# Tuning a nanobody against a Pseudonocardia PASTA domain

A polar protein surface is hard to grip, because its side chains are already well served by water. A binder has to replace each hydrogen bond it displaces and find some nonpolar surface to bury. Here that problem is posed by a glutamine-rich helical patch and nearby loops on a PASTA domain-containing protein from Pseudonocardia. All structures and binding effects below are computed, not measured.

Target sequence: MPRRRIALALLAVAGIAGCASSGPTWTMPDVVGQNLQAAQDAVQQPTGFEVRVTTRDLSGADRTQVEDVEWRVCTQTPEPGAEITRESMVDLGVVRQAEDC

Starting nanobody: QVQLQESGGGLVQPGGSLRLSCAASGSISNINAMGWYRQTPGNQRELVATISSSGSTYYADSLKGRFTISRENAENTVYLQMNSLKPEDTAIYYCKYVQRLSVGIDEDYWGQGTQVTVSS

This is the structural model for those sequences.
Amino acid sequence: MPRRRIALALLAVAGIAGCASSGPTWTMPDVVGQNLQAAQDAVQQPTGFEVRVTTRDLSGADRTQVEDVEWRVCTQTPEPGAEITRESMVDLGVVRQAEDC
Amino acid sequence: QVQLQESGGGLVQPGGSLRLSCAASGSISNINAMGWYRQTPGNQRELVATISSSGSTYYADSLKGRFTISRENAENTVYLQMNSLKPEDTAIYYCKYVQRLSVGIDEDYWGQGTQVTVSS
């Protein structure tokens, strides 16, 4: 079952173009290696929680991140330094602290 | 239906202090963050400060350490202590609560605003 919605991806790209919408922009921080709590704070605090963050359990077990400090960020999209807007969807790939990426 | 109401605004002289409070009329579960914004006529609403569920705080650089955000977890009340107030701090101040509905999906709740006027 494809979970990818073309409409969602198009909305994120439209915000980057700058011609279709105006609004605040921010710079994506480097959060790989941080625990999930710190990573979410680094993205969401400066943006007033206007930038949405999703997470993905990289083990494939689809475990729920109940206590964010017990998880570690292995991948991030977009990359550090990329422009993000309120239309962006930040995705963090995570494992438990003791697990390998 | 949950409504947020700010209190503590008013008229104050330059250099003075005010403490804003924000209370919900009902229960909100899974609050991810609370924050304060301000707006002057003709301008976009600007972020003042946020406090996350972990207790981490963030302040807009323009405040230069004059404002402090805090929360009381038992009542989900957020406060903004404003010290050394200047005329440029004159604005309507709004609180915002961010409810986590699910991963990647948050719902924003805004207060109705409280006027802060800094003038002699």

Numbering is sequential along each chain, with no antibody scheme. At the start, the binder's CDR2 faces target Q37, D41, Q45 and P46. Binder N32, A33, T50 and V98 surround target F49, while binder K96 hydrogen-bonds to the backbone of target G48. Each mutant is compared with the parent sequence, meaning the best design so far.

## The loops around the target helix

Predicted binding with S53->N in CDR2 and V103->Q in CDR3 holds about level. Binder N53 only grazes target Q37, and binder 103 trades contact with target T54 for a hydrogen bond to T55. That bond may merely repay the water it displaces. The parent sequence stays.

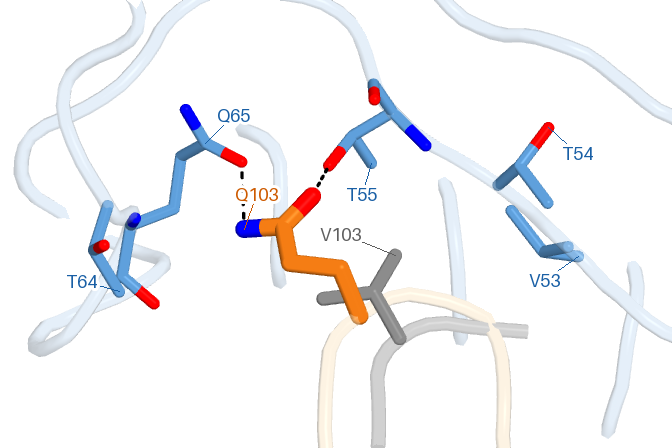
V103->Q near target T54, T55 and Q65, with the old side chain gray, the new one orange and target residues blue. In every panel, a dashed line is a polar contact in that particular model; the discussion ignores those that don't recur across predictions.

Once N32->R in CDR1 and T57->L in CDR2 are in the sequence, affinity is expected to be higher. The longer, charged arginine keeps the contact with target F49 while adding a salt bridge to D41 and a hydrogen bond to Q44. Binder 57 hardly reaches target Q45 either way, so arginine is the likelier cause, though it is not tested alone. Binder R100 also gains a bond to target Q40. This mutant becomes the parent sequence.

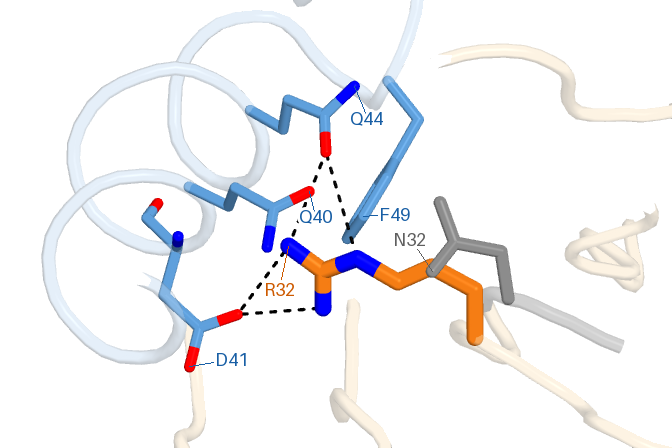
N32->R beside target Q40, D41, Q44 and F49.

Within the binder, L57->E and V103->N do little to alter predicted affinity. Position 57 remains peripheral, and N103 gives up valine's contacts with target T55 and Q65, which seem dispensable. Neither replacement is kept.

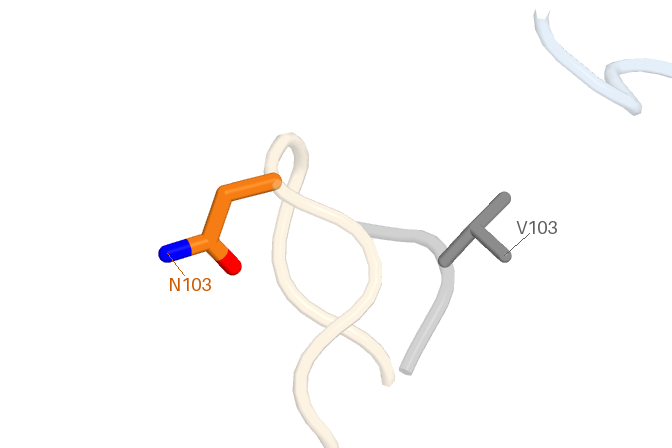
V103->N, with the old binder laid onto the new pose and no target residue close enough to draw.

Next to the parent sequence, the CDR2 mutant with I51->M and S52->P is predicted to bind worse. Binder 51 loses only a faint touch on target Q45. Proline rests against Q45 but lacks serine's hydroxyl for target D41, and binder S54 and S56 lose hydrogen bonds too, suggesting a disturbed loop.

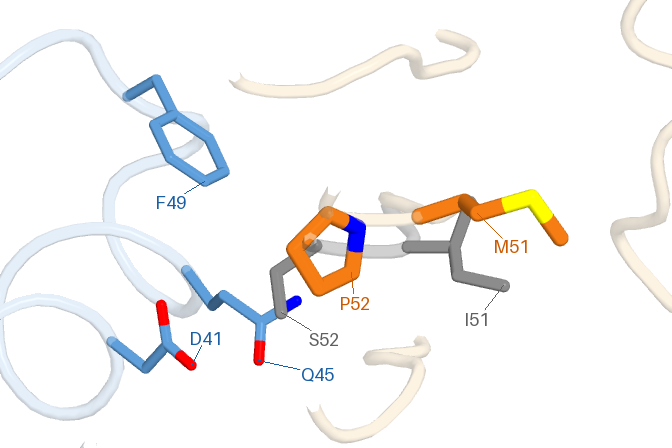
I51->M and S52->P near target D41, Q45 and F49.

Modeling suggests that, upon R100->H and V103->L in CDR3, the binder loses affinity. Its bond to target Q40 disappears, as do the contacts with T55 and Q65. Since N103 shed those same contacts harmlessly, the shorter reach of histidine is the stronger suspect.

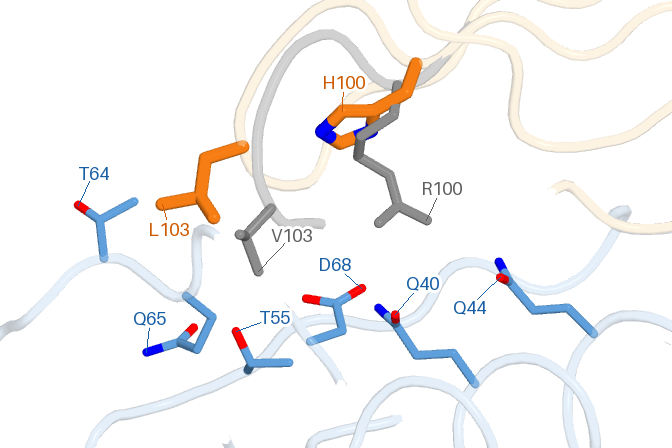
R100->H and V103->L near target Q40, T55, Q65 and D68.

## Target D41 and its neighbors

Predicted binding with R32->M and S54->K worsens sharply, and the complex cannot be modeled reliably. Both original binder residues engage target D41. Methionine cannot form a salt bridge, and the positive charge of lysine evidently does not rescue the pair.

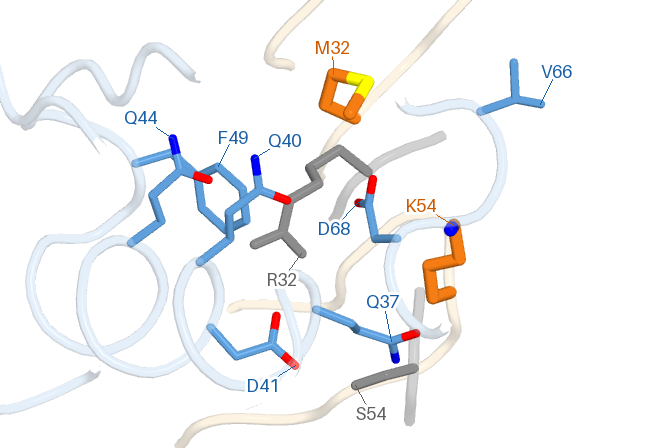
R32->M and S54->K near target Q37, D41, Q44 and F49.

Once S53->N and V103->Q are in the current parent sequence, affinity is expected to be higher. Binder N53 hydrogen-bonds to target Q37, which serine did not engage, and Q103 keeps contact with target T55 while bonding to D68. This pair was neutral earlier, so the R32/L57 background may position these amides better. Both replacements carry forward.

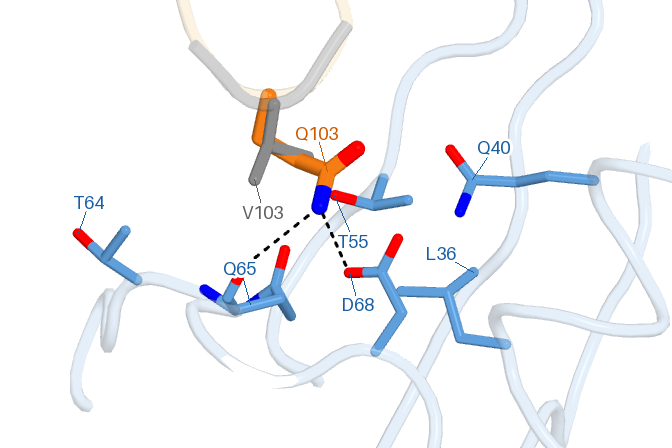
V103->Q near target Q40, T55, Q65 and D68.

Within the binder, R32->L and N53->S greatly decrease predicted affinity, leaving no dependable structure. They remove the groups that bonded to target Q37, Q40, D41 and Q44. An earlier parent sequence managed with S53, which points to the arginine as the larger loss.

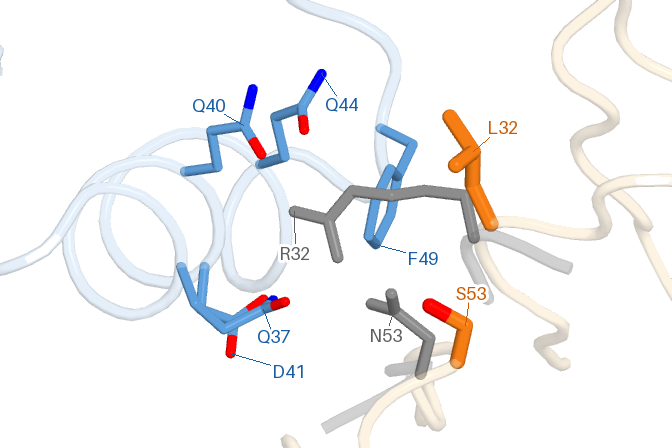
R32->L and N53->S near target Q37, Q40, D41 and Q44.

Next to the parent sequence, the mutant with R32->Y and Q103->Y is predicted to bind far worse. Binder Y32 still meets target F49 and Q40, and Y103 spreads across L36, Q40, T55 and Q65 while bonding to D68. However, the D41 salt bridge and binder N53's bond to Q37 are gone. Extra aromatic contact apparently cannot replace them.

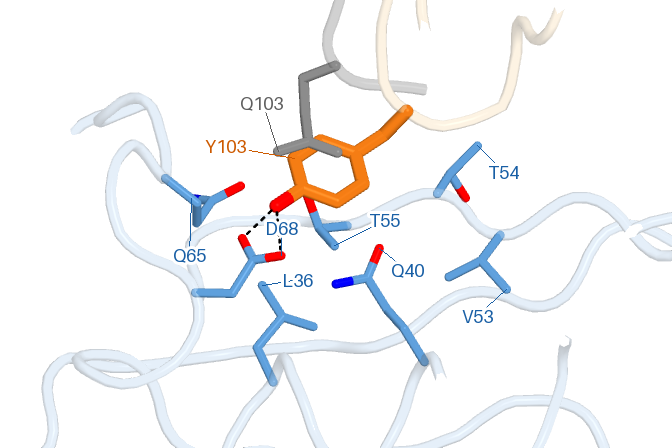
Q103->Y near target L36, Q40, T55, Q65 and D68, with the old binder laid onto the new pose.

## Target Q45 and the G48–F49 loop

Modeling suggests that, upon S56->H and R100->L, the binder loses affinity. Histidine preserves serine's hydrogen bonds to target Q45, but leucine cannot donate one to Q40, and binder N53 lets go of Q37. Both mutants lacking R100 thus fare worse, though each carries a second replacement.

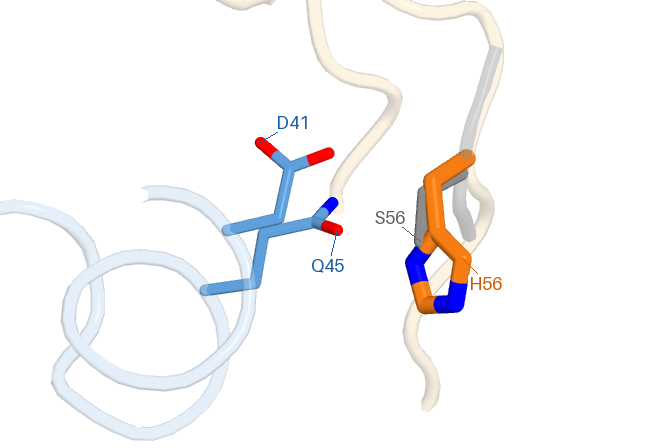
S56->H beside target D41 and Q45.

Predicted binding with T50->Q and S56->I in CDR2 worsens sharply. Binder Q50 retains threonine's contacts with target Q45 and F49, while I56 keeps a backbone bond to Q45 but swaps the side-chain bond for nonpolar contact. These modest changes do not explain so large a drop.

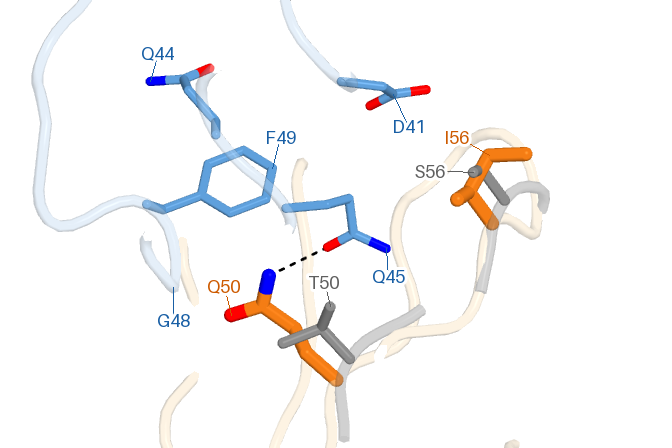
T50->Q and S56->I near target D41, Q45 and F49.

Once Y58->V in CDR2 and K96->L in CDR3 are in the sequence, affinity is expected to be much lower. Valine touches target Q45 but misses P46, which the tyrosine ring covered. Leucine has no amine to bond to the G48 backbone. Binder S52 and V98 also release target D41 and F49, and new contacts elsewhere fail to compensate.

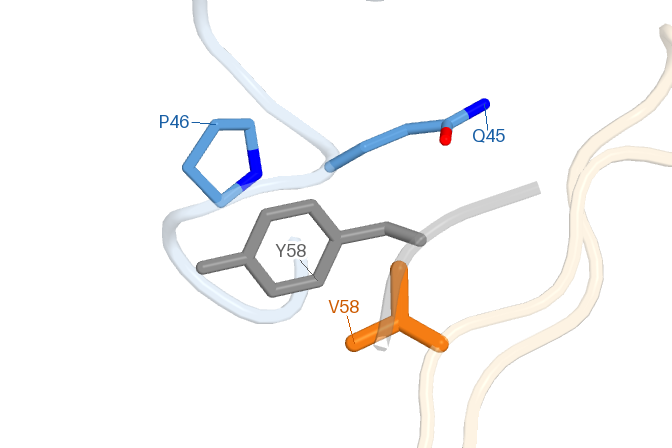
Y58->V beside target Q45 and P46.

Within the binder, S52->I and Q103->Y greatly decrease predicted affinity. Isoleucine sets hydrocarbon against target D41 where a hydroxyl had bonded, probably leaving the carboxylate poorly satisfied, and binder S54 loses D41 as well. Y103 abandons target T55 and D68 and only brushes T64.

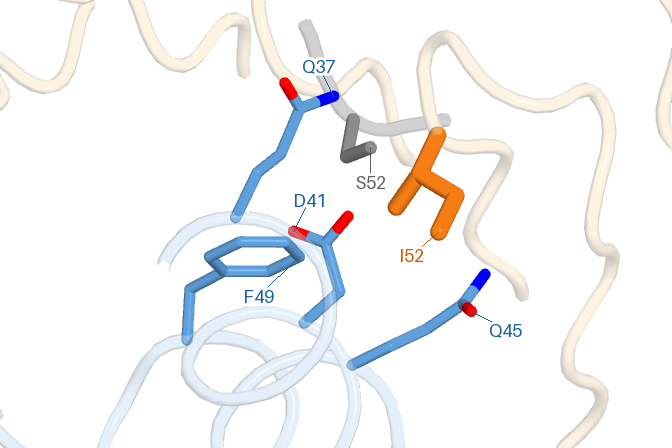
S52->I near target Q37, D41, Q45 and F49.

Next to the parent sequence, the mutant with A33->Q in CDR1 and D106->N in CDR3 is predicted to bind better. Alanine touched only target F49, whereas glutamine also lies against G48 and hydrogen-bonds to Q45 and the Q44 backbone. Binder 106, now uncharged, moves from the fringe of Q44 onto F49. These gains seem to outweigh losing R32's bond to Q44 and the framework's contacts with G48. Both replacements join the parent sequence.

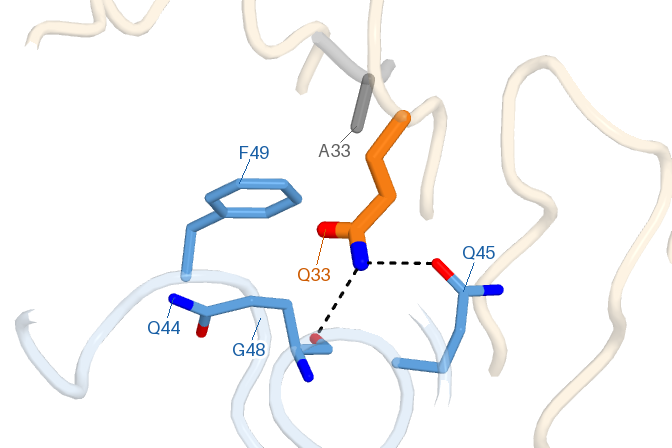
A33->Q among target Q44, Q45, G48 and F49.

Modeling suggests that, upon S52->Q and Y58->F, the binder loses much of its affinity, and no trustworthy complex emerges. Phenylalanine keeps the ring that covered target Q45 and P46, so suspicion falls on binder 52. Glutamine can hydrogen-bond, but may be too long for serine's place beside target D41.

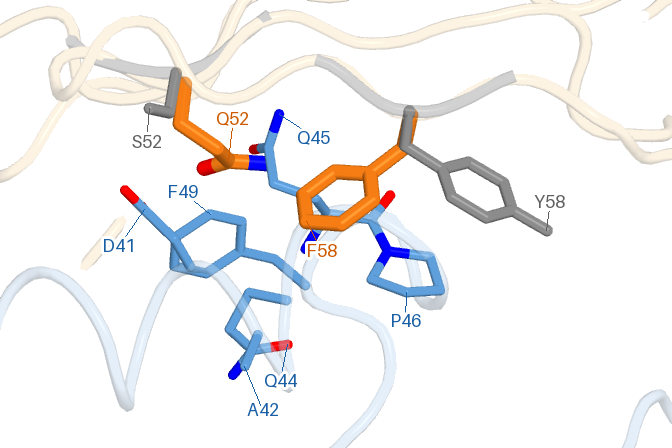
S52->Q and Y58->F near target D41, Q45 and P46, with the mutant laid onto the earlier pose.

Predicted binding with Q33->I and T50->N worsens. Binder N50 preserves much of threonine's bonding to target Q45. Isoleucine still touches Q45 and F49 but cannot make glutamine's hydrogen bonds, a plausible cause, and binder N106 slips off F49.

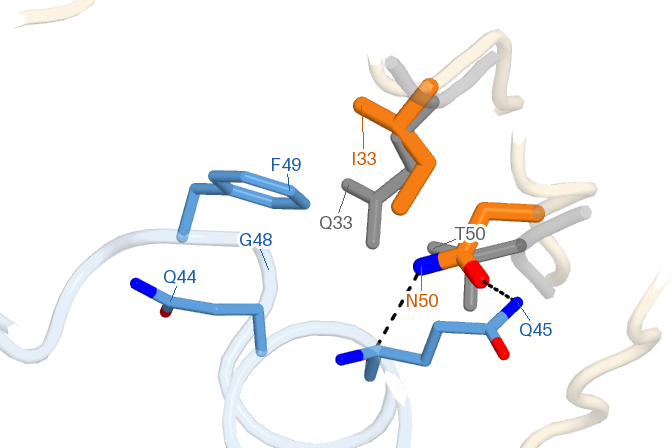
Q33->I and T50->N near target Q44, Q45, G48 and F49.

Once R32->H and G104->Y are in the sequence, affinity is expected to be far lower, with no reliable model of the complex. Histidine is shorter and mostly neutral, a poor substitute in the salt bridge to target D41. Tyrosine might also strain CDR3, where glycine only skimmed target V53.

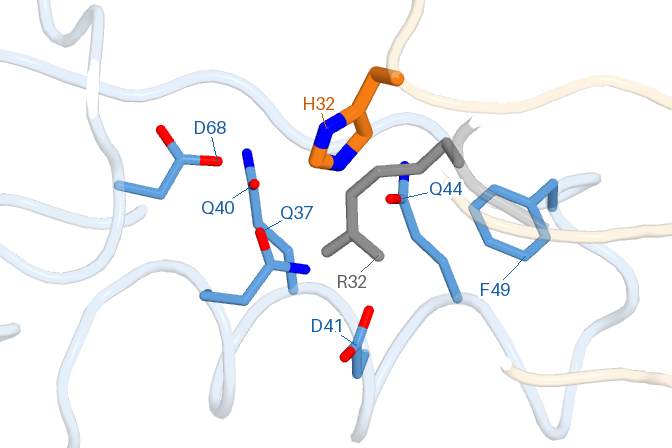
R32->H near target Q40, D41, Q44 and F49.

## What this surface wants

The best design carries N32->R, A33->Q, S53->N, T57->L, V103->Q and D106->N. It has a confidently modeled interface and is predicted to bind far better than the starting nanobody.

Final sequence: QVQLQESGGGLVQPGGSLRLSCAASGSISNIRQMGWYRQTPGNQRELVATISNSGSLYYADSLKGRFTISRENAENTVYLQMNSLKPEDTAIYYCKYVQRLSQGINEDYWGQGTQVTVSS

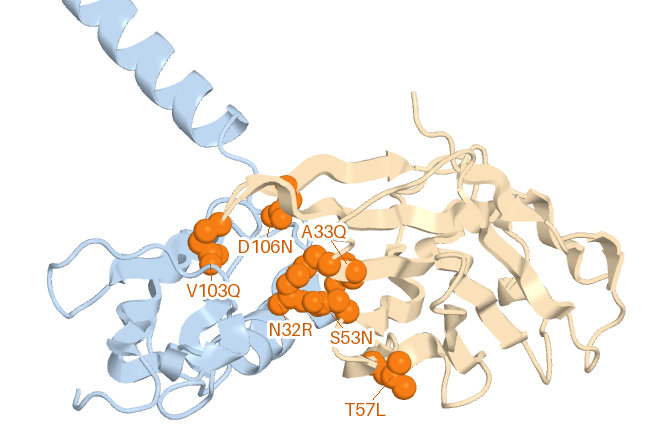
The final complex, with the target pale blue, the binder pale orange and side chains that differ from the start as orange spheres.

Because replacements come in pairs, individual preferences are inferences. The predictions favor arginine at binder 32, pairing with target D41 while lying against F49, and small hydroxyl side chains at 52 and 54 to serve the same carboxylate. Around target Q45 they favor binder Q33, T50 and S56, with Y58 covering P46. Binder K96 bonds to the G48 backbone, and V98 and N106 flank F49.

At the edges, the predictions favor amides at binder 53 for target Q37 and at 103 for Q40, Q65 and D68, plus the long R100, which ends up salt-bridged to D68. Position 57 appears tolerant. They argue against losing the charge at 32, putting proline or larger residues at 52, and trading hydrogen-bonding side chains for hydrophobic bulk, even when that bulk touches more of the target.